# Ranking nanobody variants against a DUF1330 protein

The target is a DUF1330 domain-containing protein from Rhodobacterales.

Target sequence: MTATVIALVTLREDQQLALSEYLRVTEPLLKKAGGRVVKRFEINEVIVGHRPARSVVIVEYPDRAAVDSVFESPEYKGIIPVRDIAFADYHVSIVET

Starting nanobody, numbered sequentially along the chain: AVQLQASGGGFVQPGGSLRLSCAASGFTSSIVETGWFRQAPGKEREFVSYIRWSDGSTYYEDSVKGRFTISRDNSKNTVYLQMNSLRAEDTATYYCAALTVDRSSGRYGDYWGQGTQVTVSS

Backbone model:
């Protein structure tokens, strides 16, 4: 059963160093778990309400266990401080498909 | 105390060259990456380049590719930005920044140096 994840993220502008380190650690984790980015959007304009994020990323995983293998890993937990430097907001959720 | 010292700025004619230095001191932690940013008057600060300390890999903003080269001294905590073929639009205050990790605690930090002025004018 495929698990689909939506990420709502806002990158801090002057944090390219932290972003680079975050991606160095997390991209192998996503790949090892079989995760695949299927769509990426930049939110250009807010029509109603507050801006939910600057970017939306949709990732497919083979199953829920694959999602957990990333976000519950020691490697991911260890990079959270760098994530918090790189991103002003970072939200990841499982969505119904 | 952790300090980043940027130096090497100055006045130069268009087409000229300058070499900026970023010396790091007071660290008890490891440097993960060092990078350069710049800010012109009335503009937002923009990313220029970084170098990763573990493997020497580099990245450049498109507007400086082929003209600027970032490097580090293998024996020092110093990073250089060689700026060639300088243009008027390169005029800015240049800042260096570092991402570090404290090996004993696993805690990361980001640090910014004071700027050095680069002015490209006839």
């Amino acid at each position: 059963m495929t698990a689909t994840v939506i990420a709502l993220v806002t990158l801090r502008e002057d944090q390219q160093l932290a972003l680079s380190e975050y991606l160095r650690v997390t991209e192998p984790l996503l790949k090892k778990a079989g995760g695949r980015v299927v769509k990426r959007f930049e939110i250009n304009e807010v029509i109603v309400g507050h801006r939910p994020a600057r970017s939306v990323v949709i990732v497919e995983y083979p199953d829920r266990a694959a999602v957990d293998s990333v976000f519950e890993s020691p490697e991911y937990k260890g990079i959270i401080p760098v994530r918090d430097i790189a991103f002003a907001d970072y939200h990841v959720s499982i969505v119904e498909t | 105390a952790v300090q980043l010292q940027a130096s090497g700025g100055g006045f130069v004619q268009p087409g000229g060259s300058l070499r900026l230095s970023c010396a790091a001191s007071g660290f008890t932690s490891s440097i993960v990456e060092t990078g350069w940013f710049r800010q012109a008057p009335g503009k937002e600060r923009e990313f220029v380049s970084y170098i990763r300390w573990s493997d020497g890999s580099t990245y450049y903003e498109d507007s400086v590719k082929g003209r600027f080269t970032i490097s580090r001294d293998n024996s020092k905590n110093t990073v250089y930005l060689q700026m060639n073929s300088l243009r008027a639009e390169d005029t800015a205050t240049y800042y260096c920044a570092a991402l570090t990790v404290d090996r004993s605690s696993g805690r990361y930090g980001d640090y910014w140096g004071q700027g050095t002025q680069v002015t490209v004018s006839s």

Every structure and binding outcome described here is a computed prediction, not a measurement.

## Side chains near target R24 and V82

The first candidate makes the change R52Y in the nanobody's CDR2, and predicted binding is stronger than for the starting design. The arginine hydrogen-bonds to target S20 but lies against target R24, bringing positive charges together. The tyrosine still touches R24, rests against target E21, and hydrogen-bonds to S20 and E21, including their backbone. Relief of the repulsion and a closer fit to this helix probably outweigh the loss of a hydrogen bond between binder E33 and target S20. This candidate becomes the current lead.

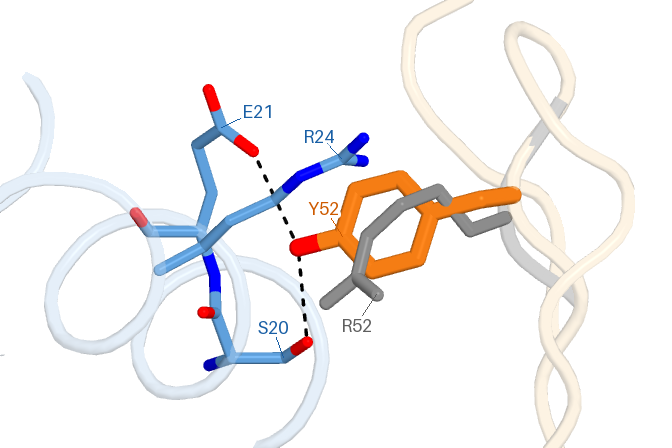
R52Y beside target S20, E21 and R24, with the old side chain in gray, the new one in orange and target residues in blue. Here and below, any dashes link polar atoms that lie close in one sampled model; the text counts only contacts that most of the models share.

With Y108E in CDR3, predicted binding is much weaker. In the current lead, the tyrosine ring leans on target V82, whereas the glutamate variant cannot be placed reliably on the target. A charged carboxylate is costly to remove from water, so it is probably a poor partner for a nonpolar valine. The lead keeps Y108.

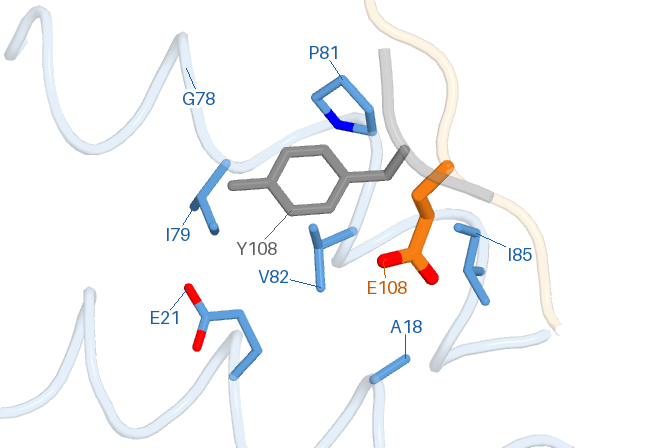
Y108E overlaid on the lead's pose, near target P81, V82 and I85.

## CDR1 and CDR2 along the Q16 to R24 helix

The CDR1 change E33V makes predicted binding far weaker than the lead's. Binder E33 rests against target L17 while sitting close to another negative charge, target E21. Valine removes that charge, yet no dependable complex emerges. Its short, branched side chain may lack the reach needed here, and the change is dropped.

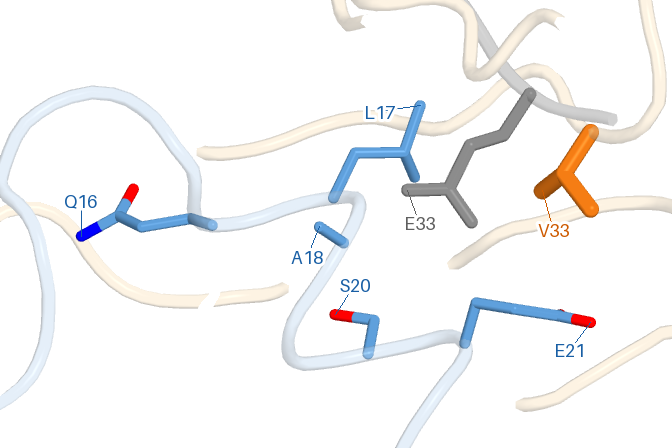
E33V with target L17, S20 and E21.

Reversing the same charge with E33K also gives much weaker predicted binding. Lysine could in principle pair with target E21 and replace the glutamate's contact with target L17, but the variant has no convincing binding geometry. The lead's contacts do not explain this, and an opposite charge nearby is evidently not enough. E33 stays.

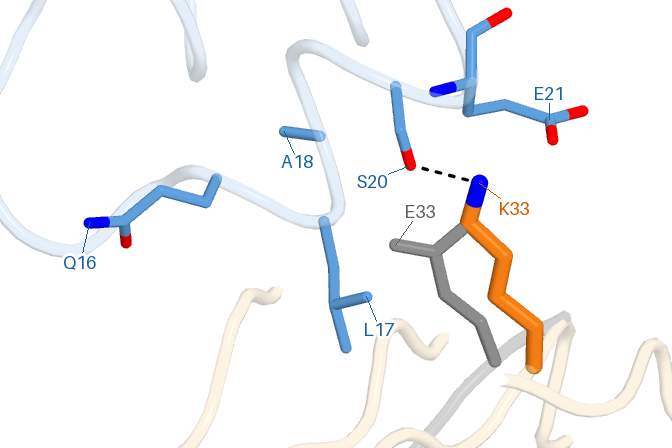
E33K alongside the target helix, including L17 and E21.

The next candidate combines Y50Q and Y52D in CDR2, and its predicted binding is far weaker. In the lead, binder Y50 covers target L17 and S20 and hydrogen-bonds to the serine, while Y52 spans target S20, E21 and R24. With both rings gone, the nanobody's placement is uncertain. Lost surface contact and a new negative charge near E21 are both plausible causes, though the changes cannot be judged separately. Neither is kept.

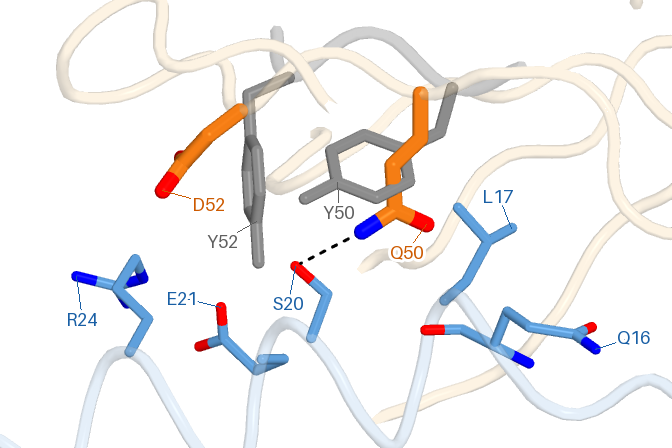
Y50Q and Y52D facing target L17, S20, E21 and R24.

Pairing Y52S with the CDR3 change A98V leaves predicted binding much weaker. Serine retains a hydroxyl but is probably too short to reproduce the tyrosine's hydrogen bonds to target S20 and E21 or its contact with R24. Binder A98 only grazes target L17, and a valine there might crowd its surroundings. No trustworthy complex is available to show which matters more, and the lead is unchanged.

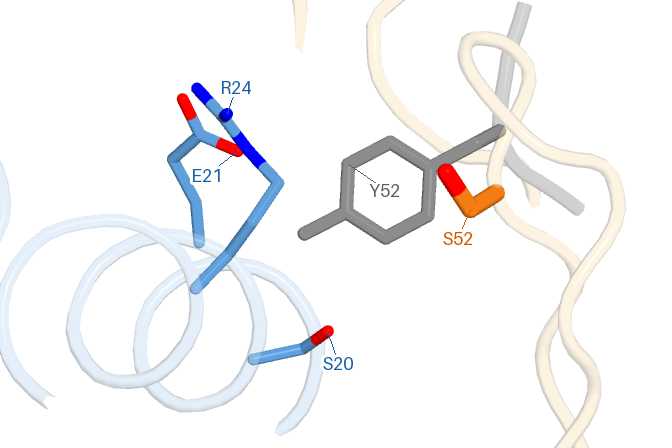
Y52S next to target S20, E21 and R24.

For E33P, predicted binding is again far weaker, and the model settles on no reliable arrangement. Proline gives up the extended side chain that meets target L17. It also removes a backbone hydrogen-bond donor and restricts the chain, so it may distort the end of CDR1. The lead retains its glutamate.

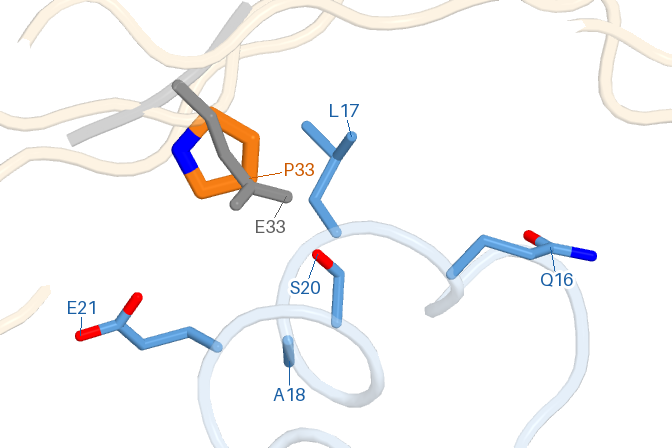
E33P superimposed on the lead's pose, with target L17, S20 and E21.

Y50K, made alone in CDR2, results in much weaker predicted binding. The tyrosine offers a flat face to target L17 and a hydroxyl to target S20. Lysine is flexible and charged, and probably replaces that combination poorly, although its own contacts cannot be modelled with confidence. This single change supports a role for Y50 itself, which is retained.

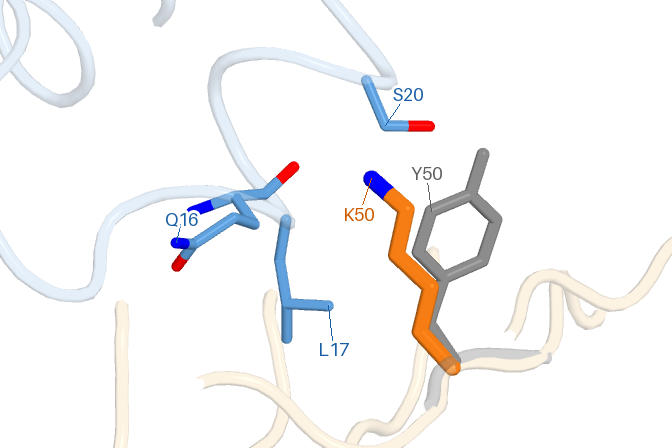
Y50K overlaid on the lead's pose, beside target Q16, L17 and S20.

## The surface around target Q15 and L17

A candidate carrying E33Q in CDR1 and D110S in CDR3 has stronger predicted binding than the current lead. Glutamine is about the size of glutamate and preserves the contact with target L17. It also sheds the negative charge near target E21, and its amide hydrogen-bonds to the L17 backbone. At binder position 110, serine hydrogen-bonds to target Q15 just as aspartate does, and elsewhere binder L99 gains a contact with target A18.

The contacts make E33Q an appealing explanation, but neither change is tested alone. Both join R52Y in the new lead.

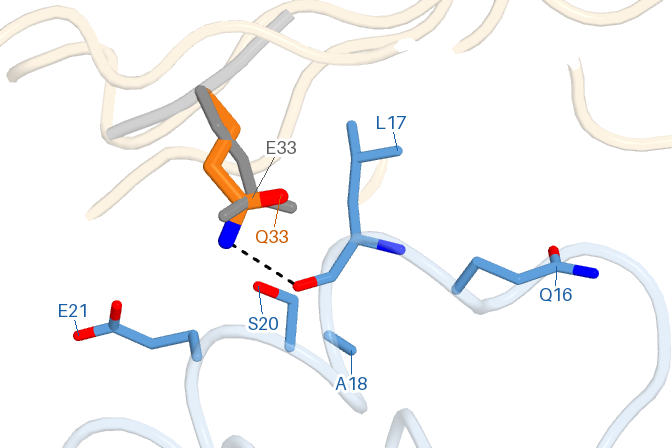
E33Q among target L17, A18, S20 and E21.

When Y52L is applied to this lead, predicted binding becomes far weaker. Leucine supplies nonpolar bulk, but its side chain cannot make the tyrosine's hydrogen bonds to target S20 and E21, and it has no ring to lay against R24. The variant lacks a well-defined complex, suggesting that hydrophobicity alone does not satisfy this polar stretch of helix. Y52 remains.

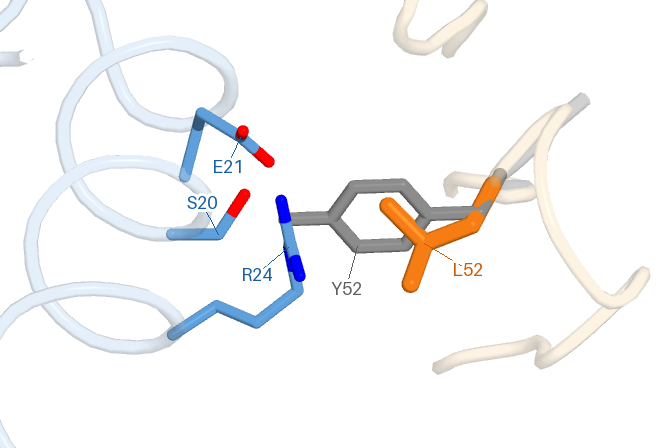
Y52L facing target S20, E21 and R24.

Together, Y50H in CDR2 and L99T in CDR3 make predicted binding much weaker. In the lead, binder L99 lies across target L17, A18 and E21, and binder Y50 meets target L17 and S20. Both replacements are smaller and more polar, so they may leave the area around L17 poorly covered. The variant's position on the target is unresolved, and either change could be responsible. Both are set aside.

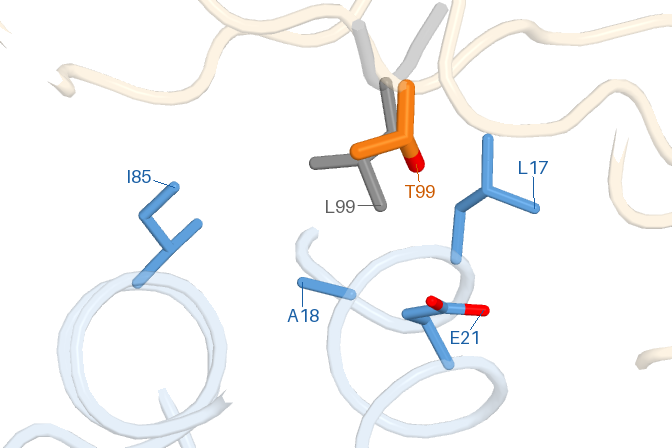
L99T near target L17, A18, E21 and I85.

The CDR3 change S110F gives stronger predicted binding. The serine's hydrogen bond to target Q15 disappears, and the phenyl ring instead settles against Q15 and L17. Elsewhere, binder R45 regains the salt bridge to target D14 seen in the starting design, while binder L99 loses touch with target A18. Burying more of L17 plausibly repays the lost hydrogen bond, since polar groups at a surface can often bond to water just as well. F110 is carried forward with Q33 and Y52 in the current lead.

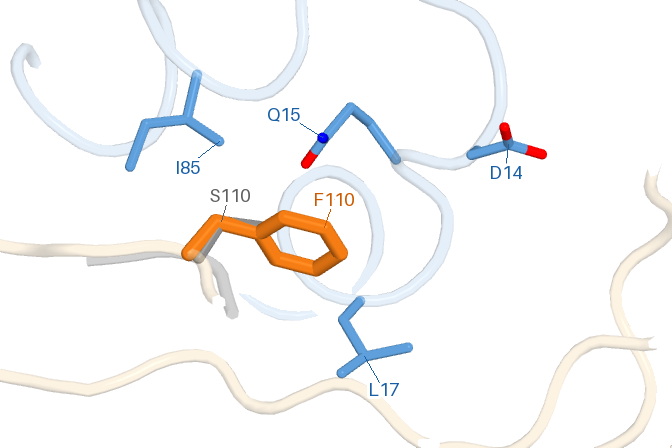
S110F with target D14, Q15, L17 and I85.

## Positions 33 and 52 beside target S20

With Q33Y in CDR1, predicted binding is far weaker. In the current lead, the glutamine touches target L17 and hydrogen-bonds to its backbone and to target S20. The tyrosine variant yields no credible docking arrangement, perhaps because the ring is too large for this space. Taken with valine, lysine and proline, this suggests a preference for the size and polar tip that glutamate and glutamine share. Q33 is kept.

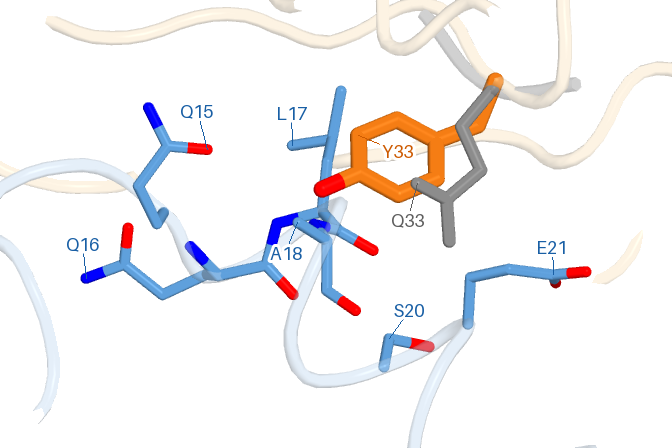
Q33Y superimposed on the lead's pose, near target L17, S20 and E21.

Another candidate repeats Y52L, now with F110 present, and predicted binding is once more much weaker. The lead's tyrosine still hydrogen-bonds to target S20 and E21 and lies against R24, while the leucine variant again has no secure placement. The ring at position 110 apparently cannot compensate for what is lost in CDR2, so Y52 stays.

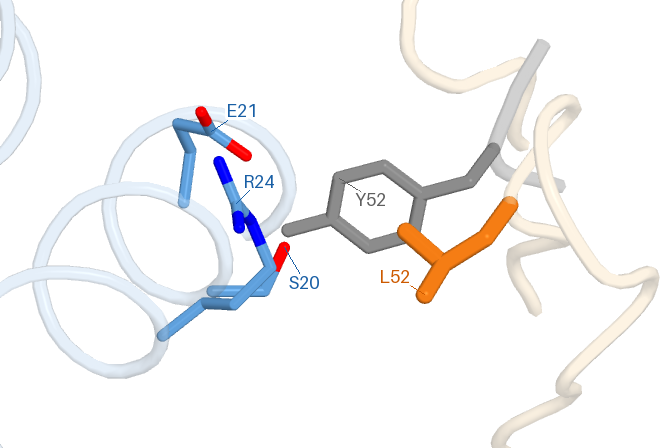
Y52L shown with target S20, E21 and R24.

## CDR3 between target L17 and I85

A97F, at the base of CDR3, leads to far weaker predicted binding. The alanine makes only glancing contact with target L17, but a light contact need not mean there is room for a ring. Phenylalanine may collide with the target or with neighbouring binder side chains, though the modelled complex is too uncertain to tell. The lead keeps A97.

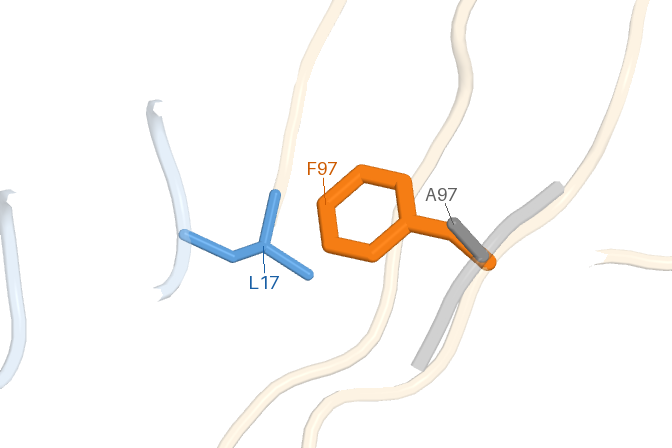
A97F overlaid on the lead's pose, next to target L17.

The candidate with L99W and Y108K, both in CDR3, shows much weaker predicted binding. In the lead, binder L99 rests on target E21, and binder Y108 covers target P81 and V82. Tryptophan may overfill the first site, while lysine brings a charge to the nonpolar second site, as glutamate does in Y108E. With no reliable structure and two simultaneous changes, the cause remains open. Neither is adopted.

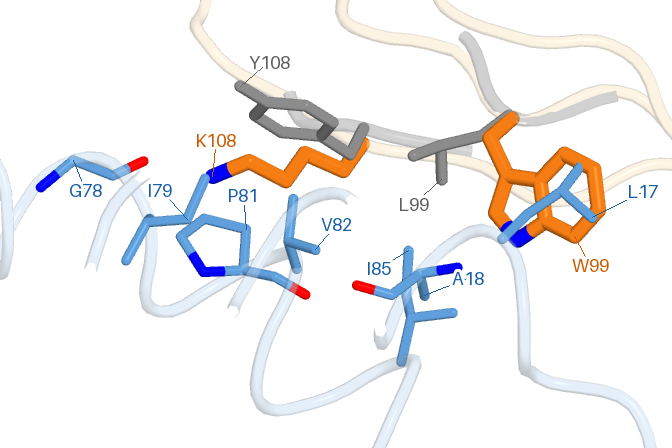
L99W and Y108K placed on the lead's pose, with target L17, A18, P81 and V82.

Combining Y52R in CDR2 with F110E in CDR3 makes predicted binding far weaker. The arginine would restore a positive charge beside target R24, and the glutamate removes the ring that covers target Q15 and L17. The model finds no clear way to seat this variant. The loss agrees with the earlier single changes at these positions, but it cannot be divided between them, and the lead stands.

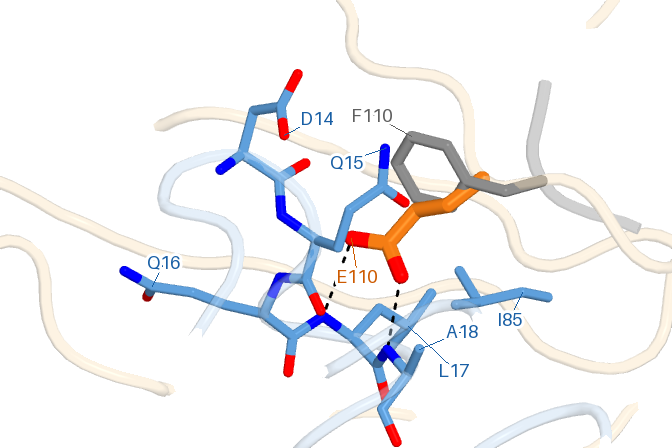
F110E beside target D14, Q15, L17 and I85.

After G109V in CDR3, predicted binding is essentially unchanged. Glycine and valine alike only brush target I85, so the added side chain seems to find little to hold. Its neighbour, binder Y108, loses contact with target P81 at no evident net cost. The current lead keeps G109.

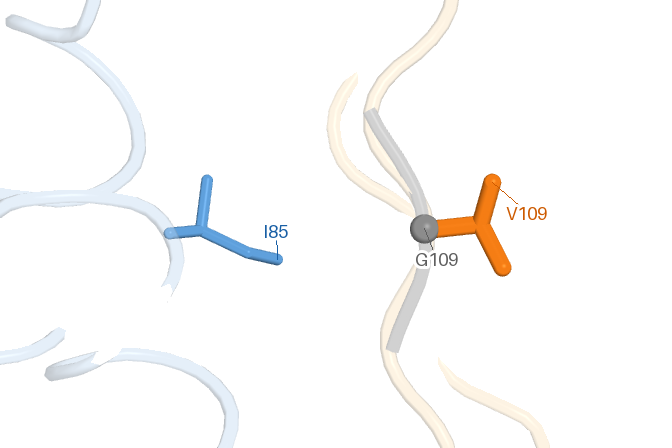
G109V near target I85.

## The interface as a whole

The best design of the series carries E33Q, R52Y and D110F, the last by way of serine. Its predicted binding is far stronger than that of the starting nanobody, and its interface is modelled with confidence.

Final sequence: AVQLQASGGGFVQPGGSLRLSCAASGFTSSIVQTGWFRQAPGKEREFVSYIYWSDGSTYYEDSVKGRFTISRDNSKNTVYLQMNSLRAEDTATYYCAALTVDRSSGRYGFYWGQGTQVTVSS

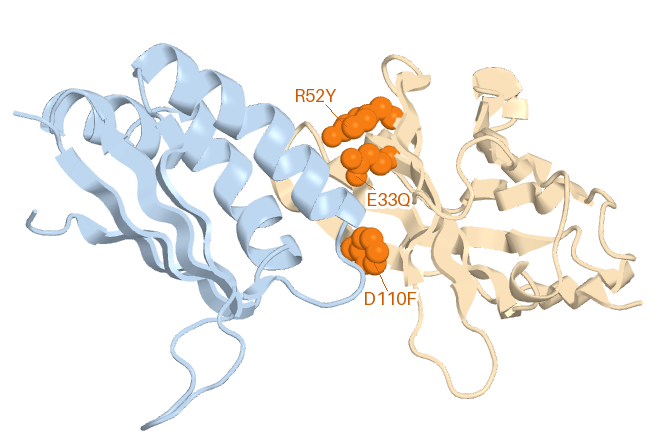
The whole final complex, with the target in pale blue, the binder in pale orange and side chains that differ from the start as orange spheres.

The predictions favor a binder that surrounds target L17 with uncharged side chains and supplies hydrogen bonds along the same helix. At binder position 33, that means glutamine, whose amide reaches the L17 backbone and target S20. Tyrosine is favored at 50, over target L17 and S20, and at 52, where it bonds to target S20 and E21 and lies against R24. In CDR3, phenylalanine at 110 covers target Q15 and L17, and tyrosine at 108 covers target P81 and V82. Leucine at 99 meets target E21, although it is only varied alongside other changes.

The rest of the modelled interface is not varied. Binder V32 touches target E21, and framework residues F37, R45 and W112 gather around target D14, with R45 forming a salt bridge. Binder F37 also reaches target L17, F47 meets target Q16, and E44 sits near the like charge of target E13.

The predictions argue against trading the interface rings for charged side chains, replacing binder Y52 with a purely nonpolar leucine, straying from a glutamine-like shape at 33, or putting a bulky ring at 97. They favor aromatic cover for the target's nonpolar patches, together with neutral hydrogen-bonding groups of suitable length beside its charged helix.